The target was a type II toxin-antitoxin system mRNA interferase toxin of the RelE/StbE family.

Target sequence: MRLVFAPLAARRLREIQAYIAFAASLSTALGVIHRIRQSAEMLTDFPLLGREWGDGATRALQVSGLPYRIHYRLRGDVVEIVTIHHDRQKPPRFG

Starting minibinder sequence: SKEEKKYLDVAVKLLKLYAAGLVEEKGGEVTKEDVLEIYDEIIEFIREHFKDKEGGEEIVEEMAKKLRKLADEIYEEIEKSR

Predicted starting complex, target first:
Amino acid sequence: MRLVFAPLAARRLREIQAYIAFAASLSTALGVIHRIRQSAEMLTDFPLLGREWGDGATRALQVSGLPYRIHYRLRGDVVEIVTIHHDRQKPPRFG
Amino acid sequence: SKEEKKYLDVAVKLLKLYAAGLVEEKGGEVTKEDVLEIYDEIIEFIREHFKDKEGGEEIVEEMAKKLRKLADEIYEEIEKSR
Repeated sequence: MRLVFAPLAARRLREIQAYIAFAASLSTALGVIHRIRQSAEMLTDFPLLGREWGDGATRALQVSGLPYRIHYRLRGDVVEIVTIHHDRQKPPRFG
Repeated sequence: SKEEKKYLDVAVKLLKLYAAGLVEEKGGEVTKEDVLEIYDEIIEFIREHFKDKEGGEEIVEEMAKKLRKLADEIYEEIEKSR
């Protein structure tokens, strides 16, 4: 199957990259982006790896070890990455 | 300041990285608007960080001038390589 990033997903990747680059380093940001892209590429071999999302029009794959979820859909021979969601971090509860 | 220098250094690297991605994706169809859009995205991150800091507006203005000059130069290089 072919992998395609929709415009929103491409923008989310740039936002994630910028956020991490400013908060930590560009090297760290590139590593995180690489891991997200690797997870998306697995979907070309395993398109059903993500669970069905909402009404089943899309699927979601959690990126292992990172707070990012890939939302995608299957259209013919194309895996289309619709967006990348950053899981909200909950405040620490230990006081 | 060290923080200003760090932010500018990261912003310069991001702008170059994003512009290279535009060229890889669009080739000769890259527009000046495409380059200015990635510039605007980077400036927004800088503005958000400095908005509540003393002298932040002046800091952002100075960085925006430098980054805009770089964005213009990048587009000129893209246009020349067509």

All structures and binding effects described here were predicted by computation, and none was measured in an experiment.

The first mutant carried arginine in place of Lys6, a residue of the binder's first helix that only grazed target Ala24. Predicted affinity increased, and this design became the reference. Arg6 formed a hydrogen bond to the backbone of target Phe22, probably helped by the reach and multiple donors of its guanidinium group.

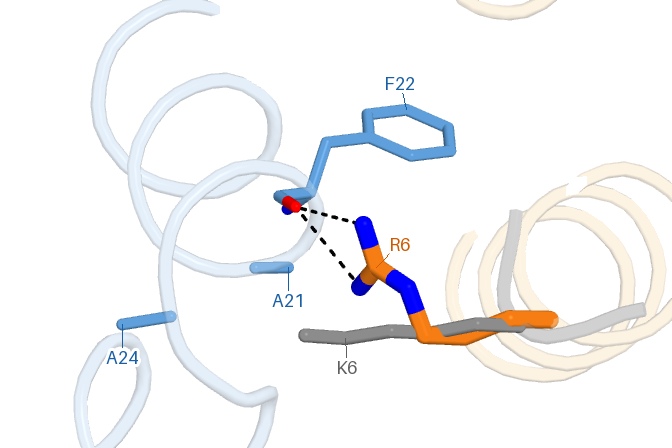
Arginine (orange) in place of binder Lys6 (gray), with target Ala21, Phe22 and Ala24 in blue. Only one of the repeated predictions is pictured each time, with dashes for its possible hydrogen bonds; the text follows the consensus of the predictions, so the two can differ.

In the binder's second helix, valine was put in place of Phe45, whose ring lay against target Glu15, Ala18, Tyr19 and Phe22. The mutant ranked far lower than the reference. No reliable binding geometry emerged, suggesting that valine was too small to cover this stretch of target helix.

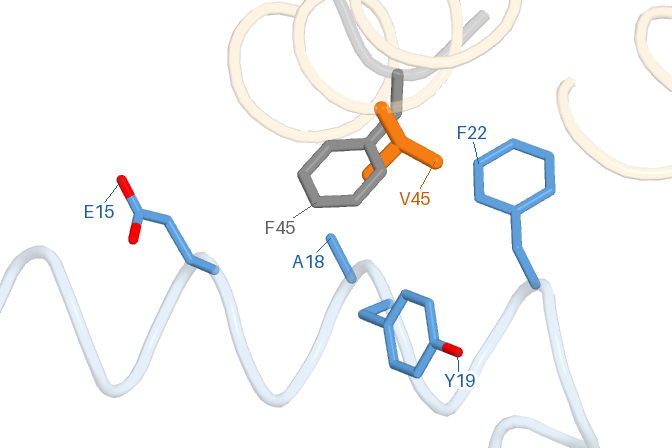
Valine in place of binder Phe45, with target Glu15, Ala18, Tyr19 and Phe22.

Tryptophan was tried in place of Glu41, a second-helix residue that formed a salt bridge with target Arg14. Predicted affinity decreased. The indole rested against target Arg14 and Ala18, but this packing apparently did not make up for the lost charge pair.

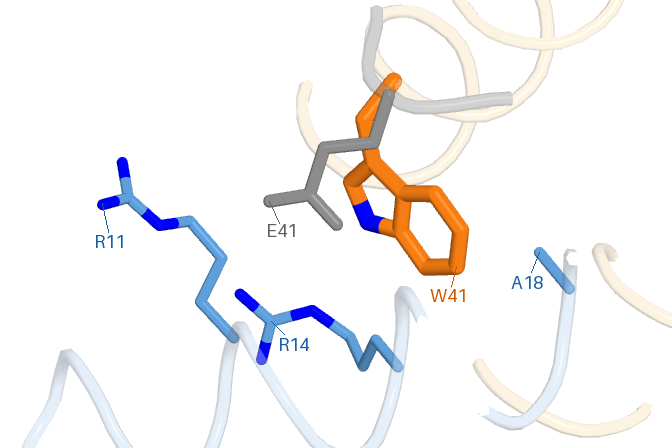
Tryptophan in place of binder Glu41, with target Arg11, Arg14 and Ala18.

The next mutant had alanine in place of Leu14, which reached from the binder's first helix to target Ala18, Ala21 and Phe22. It came out far behind in the prediction. The binder could not be placed with confidence, plausibly because a methyl group left a gap in the hydrophobic interface.

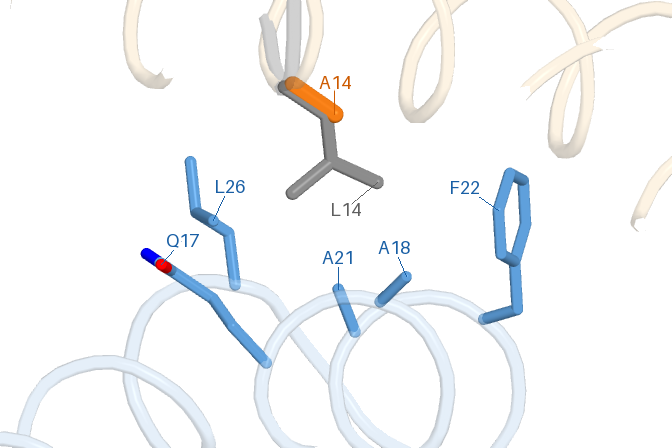
Alanine in place of binder Leu14, overlaid on the reference pose, with target Ala18, Ala21 and Phe22.

Proline in place of Glu41 again altered the binder's salt-bridge partner for target Arg14. Predicted affinity fell sharply. Pro41 kept no stable contact with the target. Besides removing the charge, proline probably disturbed the second helix, which would explain why it cost more than tryptophan.

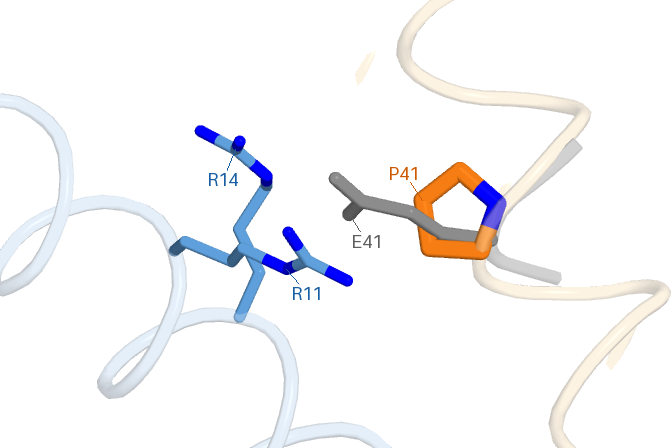
Proline in place of binder Glu41, with target Arg11 and Arg14.

One turn earlier in that helix, tryptophan went in place of Glu37, which had no consistent contact with the target. The swap was predicted to diminish binding greatly. The arrangement of the complex became uncertain, a result the contacts did not explain.

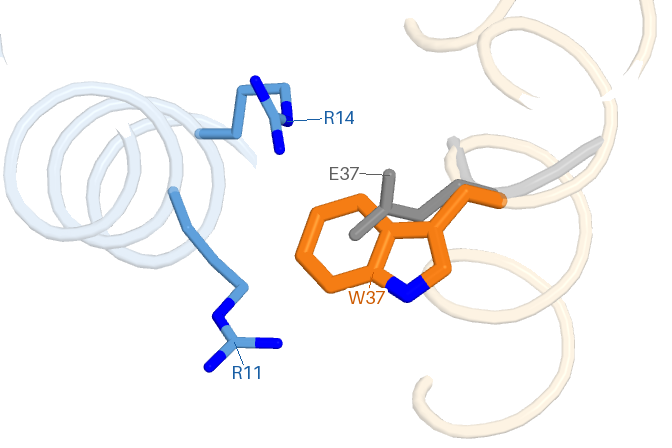
Tryptophan in place of binder Glu37, overlaid on the reference pose, with target Arg11 and Arg14.

Glutamate was introduced in place of Val10, a first-helix residue nestled against target Ala21 and Phe22. This mutant ranked much lower. Glu10 still touched Phe22 and gained a hydrogen bond to the backbone of target Leu26, but the Ala21 contact disappeared, as did that between binder Lys13 and Leu26. A carboxylate was probably costly to bury against so nonpolar a patch.

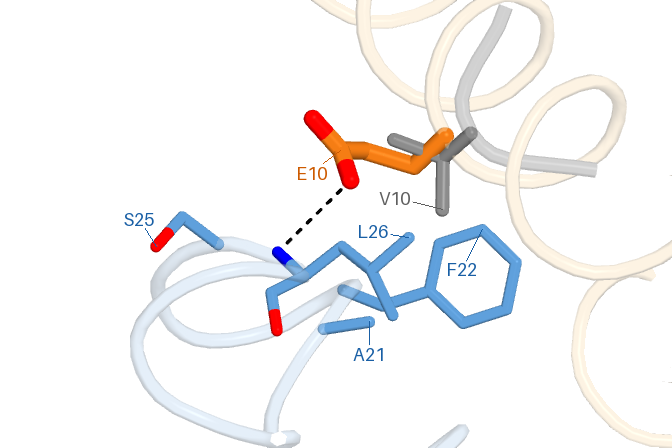
Glutamate in place of binder Val10, with target Ala21, Phe22, Ser25 and Leu26.

Histidine in place of Phe45 changed the binder ring that covered target Glu15, Ala18, Tyr19 and Phe22. A large decrease in predicted affinity followed, and no dependable pose was found. Together with the valine result, this suggested that the site needed both size and hydrophobicity, which a smaller, more polar ring could not supply.

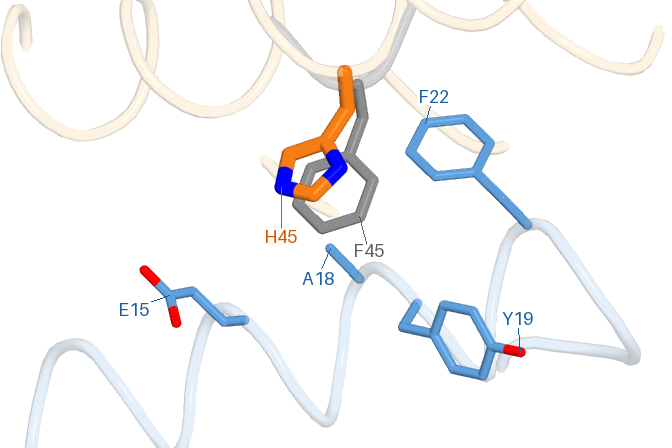
Histidine in place of binder Phe45, overlaid on the reference pose, with target Glu15, Ala18, Tyr19 and Phe22.

Another second-helix mutant had glutamine in place of Ile38, which just brushed target Arg14. It came out far behind the reference in the prediction and lacked a well-defined binding mode. So light a contact hardly accounted for the loss, though isoleucine may also have supported the binder's own fold.

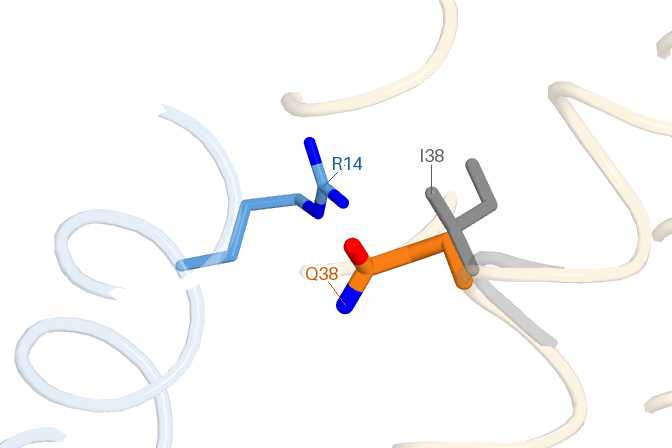
Glutamine in place of binder Ile38, overlaid on the reference pose, with target Arg14.

Isoleucine was then put in place of Glu25, a first-helix residue with no lasting target contact. Predicted affinity fell steeply, and the binder's position on the target became unclear. The contacts offered no reason for this.

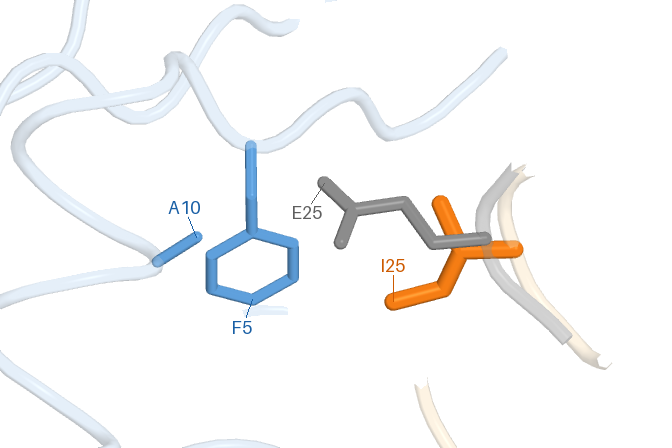
Isoleucine in place of binder Glu25, overlaid on the reference pose, with target Phe5 and Ala10.

Isoleucine in place of Val10 revisited the binder position that lay against target Ala21 and Phe22. The mutant ranked higher and became the reference, now carrying both Arg6 and Ile10. Isoleucine met the same target residues, so its extra carbon probably filled the space more snugly while keeping it nonpolar, as glutamate had not.

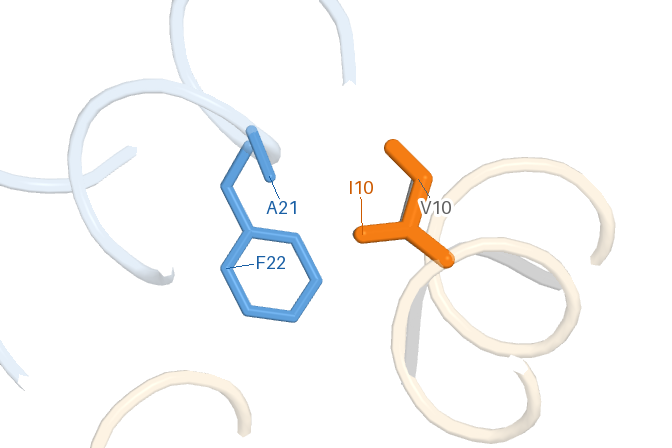
Isoleucine in place of binder Val10, with target Ala21 and Phe22.

Leucine was tried in place of binder Arg6, which in this reference hydrogen-bonded to the backbone of target Phe22 and Ala24. The swap was predicted to diminish binding severely, and it yielded no trustworthy pose. The likely cause was that leucine's side chain could donate no hydrogen bonds.

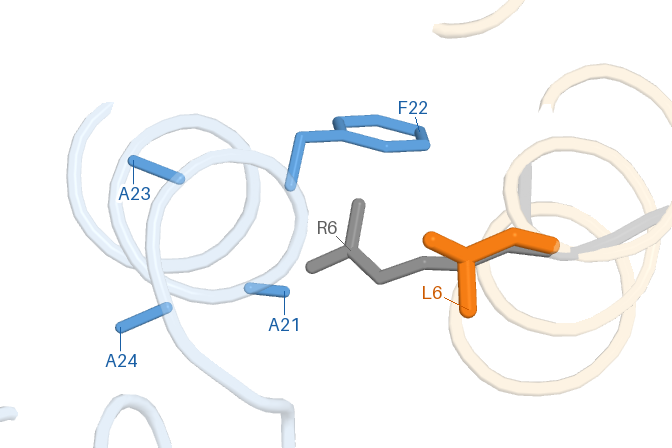
Leucine in place of binder Arg6, overlaid on the reference pose, with target Ala21 through Ala24.

The following mutant had valine in place of His49, which sat in the binder's second helix without regularly touching the target. It ranked much lower, and the complex had no clear geometry. The cause was not evident from the contacts.

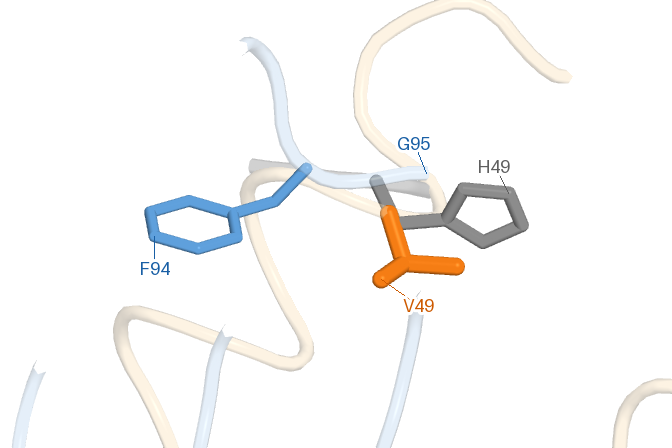
Valine in place of binder His49, overlaid on the reference pose, with target Phe94 and Gly95.

Phenylalanine in place of Arg6 returned to the binder residue that hydrogen-bonded to the backbone of target Phe22 and Ala24. Predicted affinity decreased greatly, and the binder's placement was again uncertain. An aromatic ring fared poorly, as leucine had, suggesting that hydrogen bonding mattered more here than bulk.

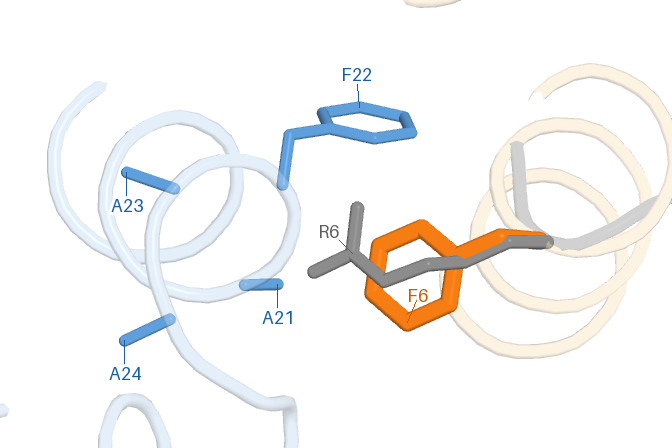
Phenylalanine in place of binder Arg6, overlaid on the reference pose, with target Ala21 through Ala24.

Further along the first helix, arginine went in place of Lys13, which leaned on target Leu26. The mutant ranked far lower, with no reliable placement on the target. Although the charge was preserved, the broader guanidinium group may have fitted poorly beside Leu26, but the contacts did not settle the matter.

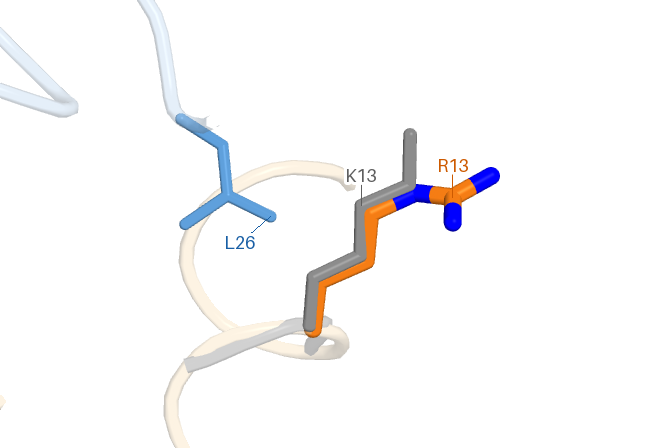
Arginine in place of binder Lys13, overlaid on the reference pose, with target Leu26.

Threonine was put in place of Ile46, a second-helix residue that made only glancing contact with target Phe22 in the reference. In the prediction, this mutant came out far behind. Thr46 had no persistent target contact. Being smaller and more polar, it may have loosened the packing around neighbouring binder Phe45.

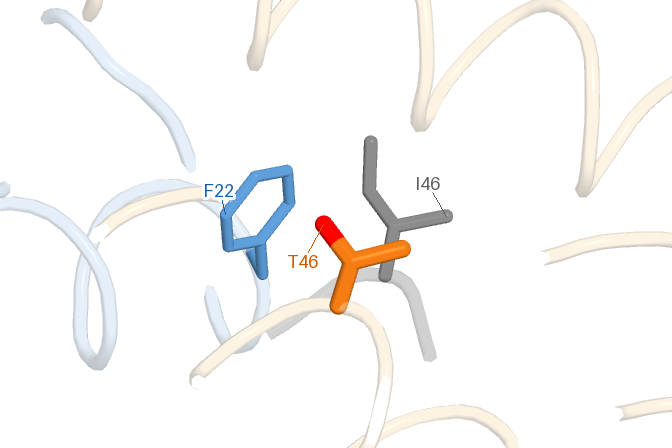
Threonine in place of binder Ile46, with target Phe22.

In the binder's first helix, phenylalanine was introduced in place of Tyr18, which lay against target Arg14 and Gln17 and hydrogen-bonded to the Arg14 backbone. Predicted affinity rose, and the swap was kept. Phe18 retained the packing without the hydrogen bond. The hydroxyl may have cost more to strip of water than its bond returned.

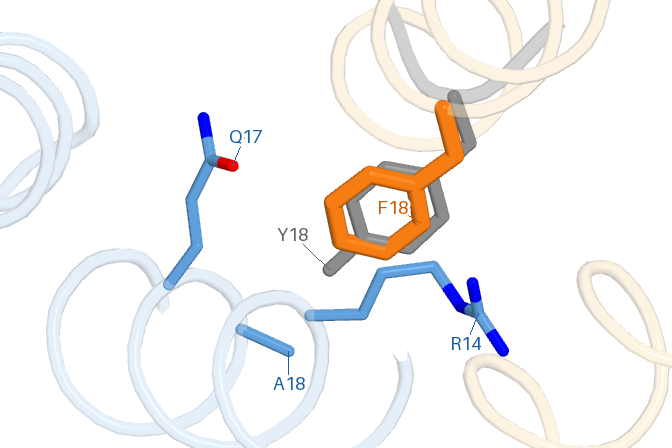
Phenylalanine in place of binder Tyr18, with target Arg14, Gln17 and Ala18.

Best design overall: SKEEKRYLDIAVKLLKLFAAGLVEEKGGEVTKEDVLEIYDEIIEFIREHFKDKEGGEEIVEEMAKKLRKLADEIYEEIEKSR

This design combined arginine in place of Lys6, isoleucine in place of Val10 and phenylalanine in place of Tyr18. It ranked far higher than the starting minibinder, and its interface was predicted with confidence.

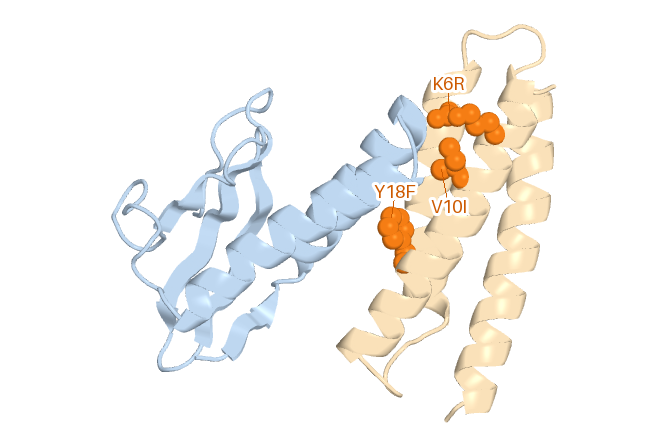
The final complex, with the target in pale blue, the binder in pale orange and the side chains that differed from the start as orange spheres.

Taken together, the predictions favored a binder that covered the target helix around Ala18, Ala21 and Phe22 with sizeable nonpolar side chains. Binder Leu14 and Phe45 formed the centre of that cover, with Tyr7 on target Phe22 and isoleucine preferred to valine at position 10. At one end, the favored design had arginine at position 6, hydrogen-bonded to the backbone of target Ala21, Phe22 and Ala24, while binder Lys13 and Leu17 lay against target Leu26. At the other, target Arg14 was best met by a salt bridge from binder Glu41 and by nonpolar packing from binder Phe18 and Ile38.

The predictions disfavored smaller or more polar side chains in the hydrophobic patch, nonpolar replacements for binder Arg6, arginine at position 13, and loss of the glutamate at position 41, especially to proline. They also favored keeping binder Glu25, Glu37 and His49 over the hydrophobic replacements tried, even though none of these residues was in sustained contact with the target.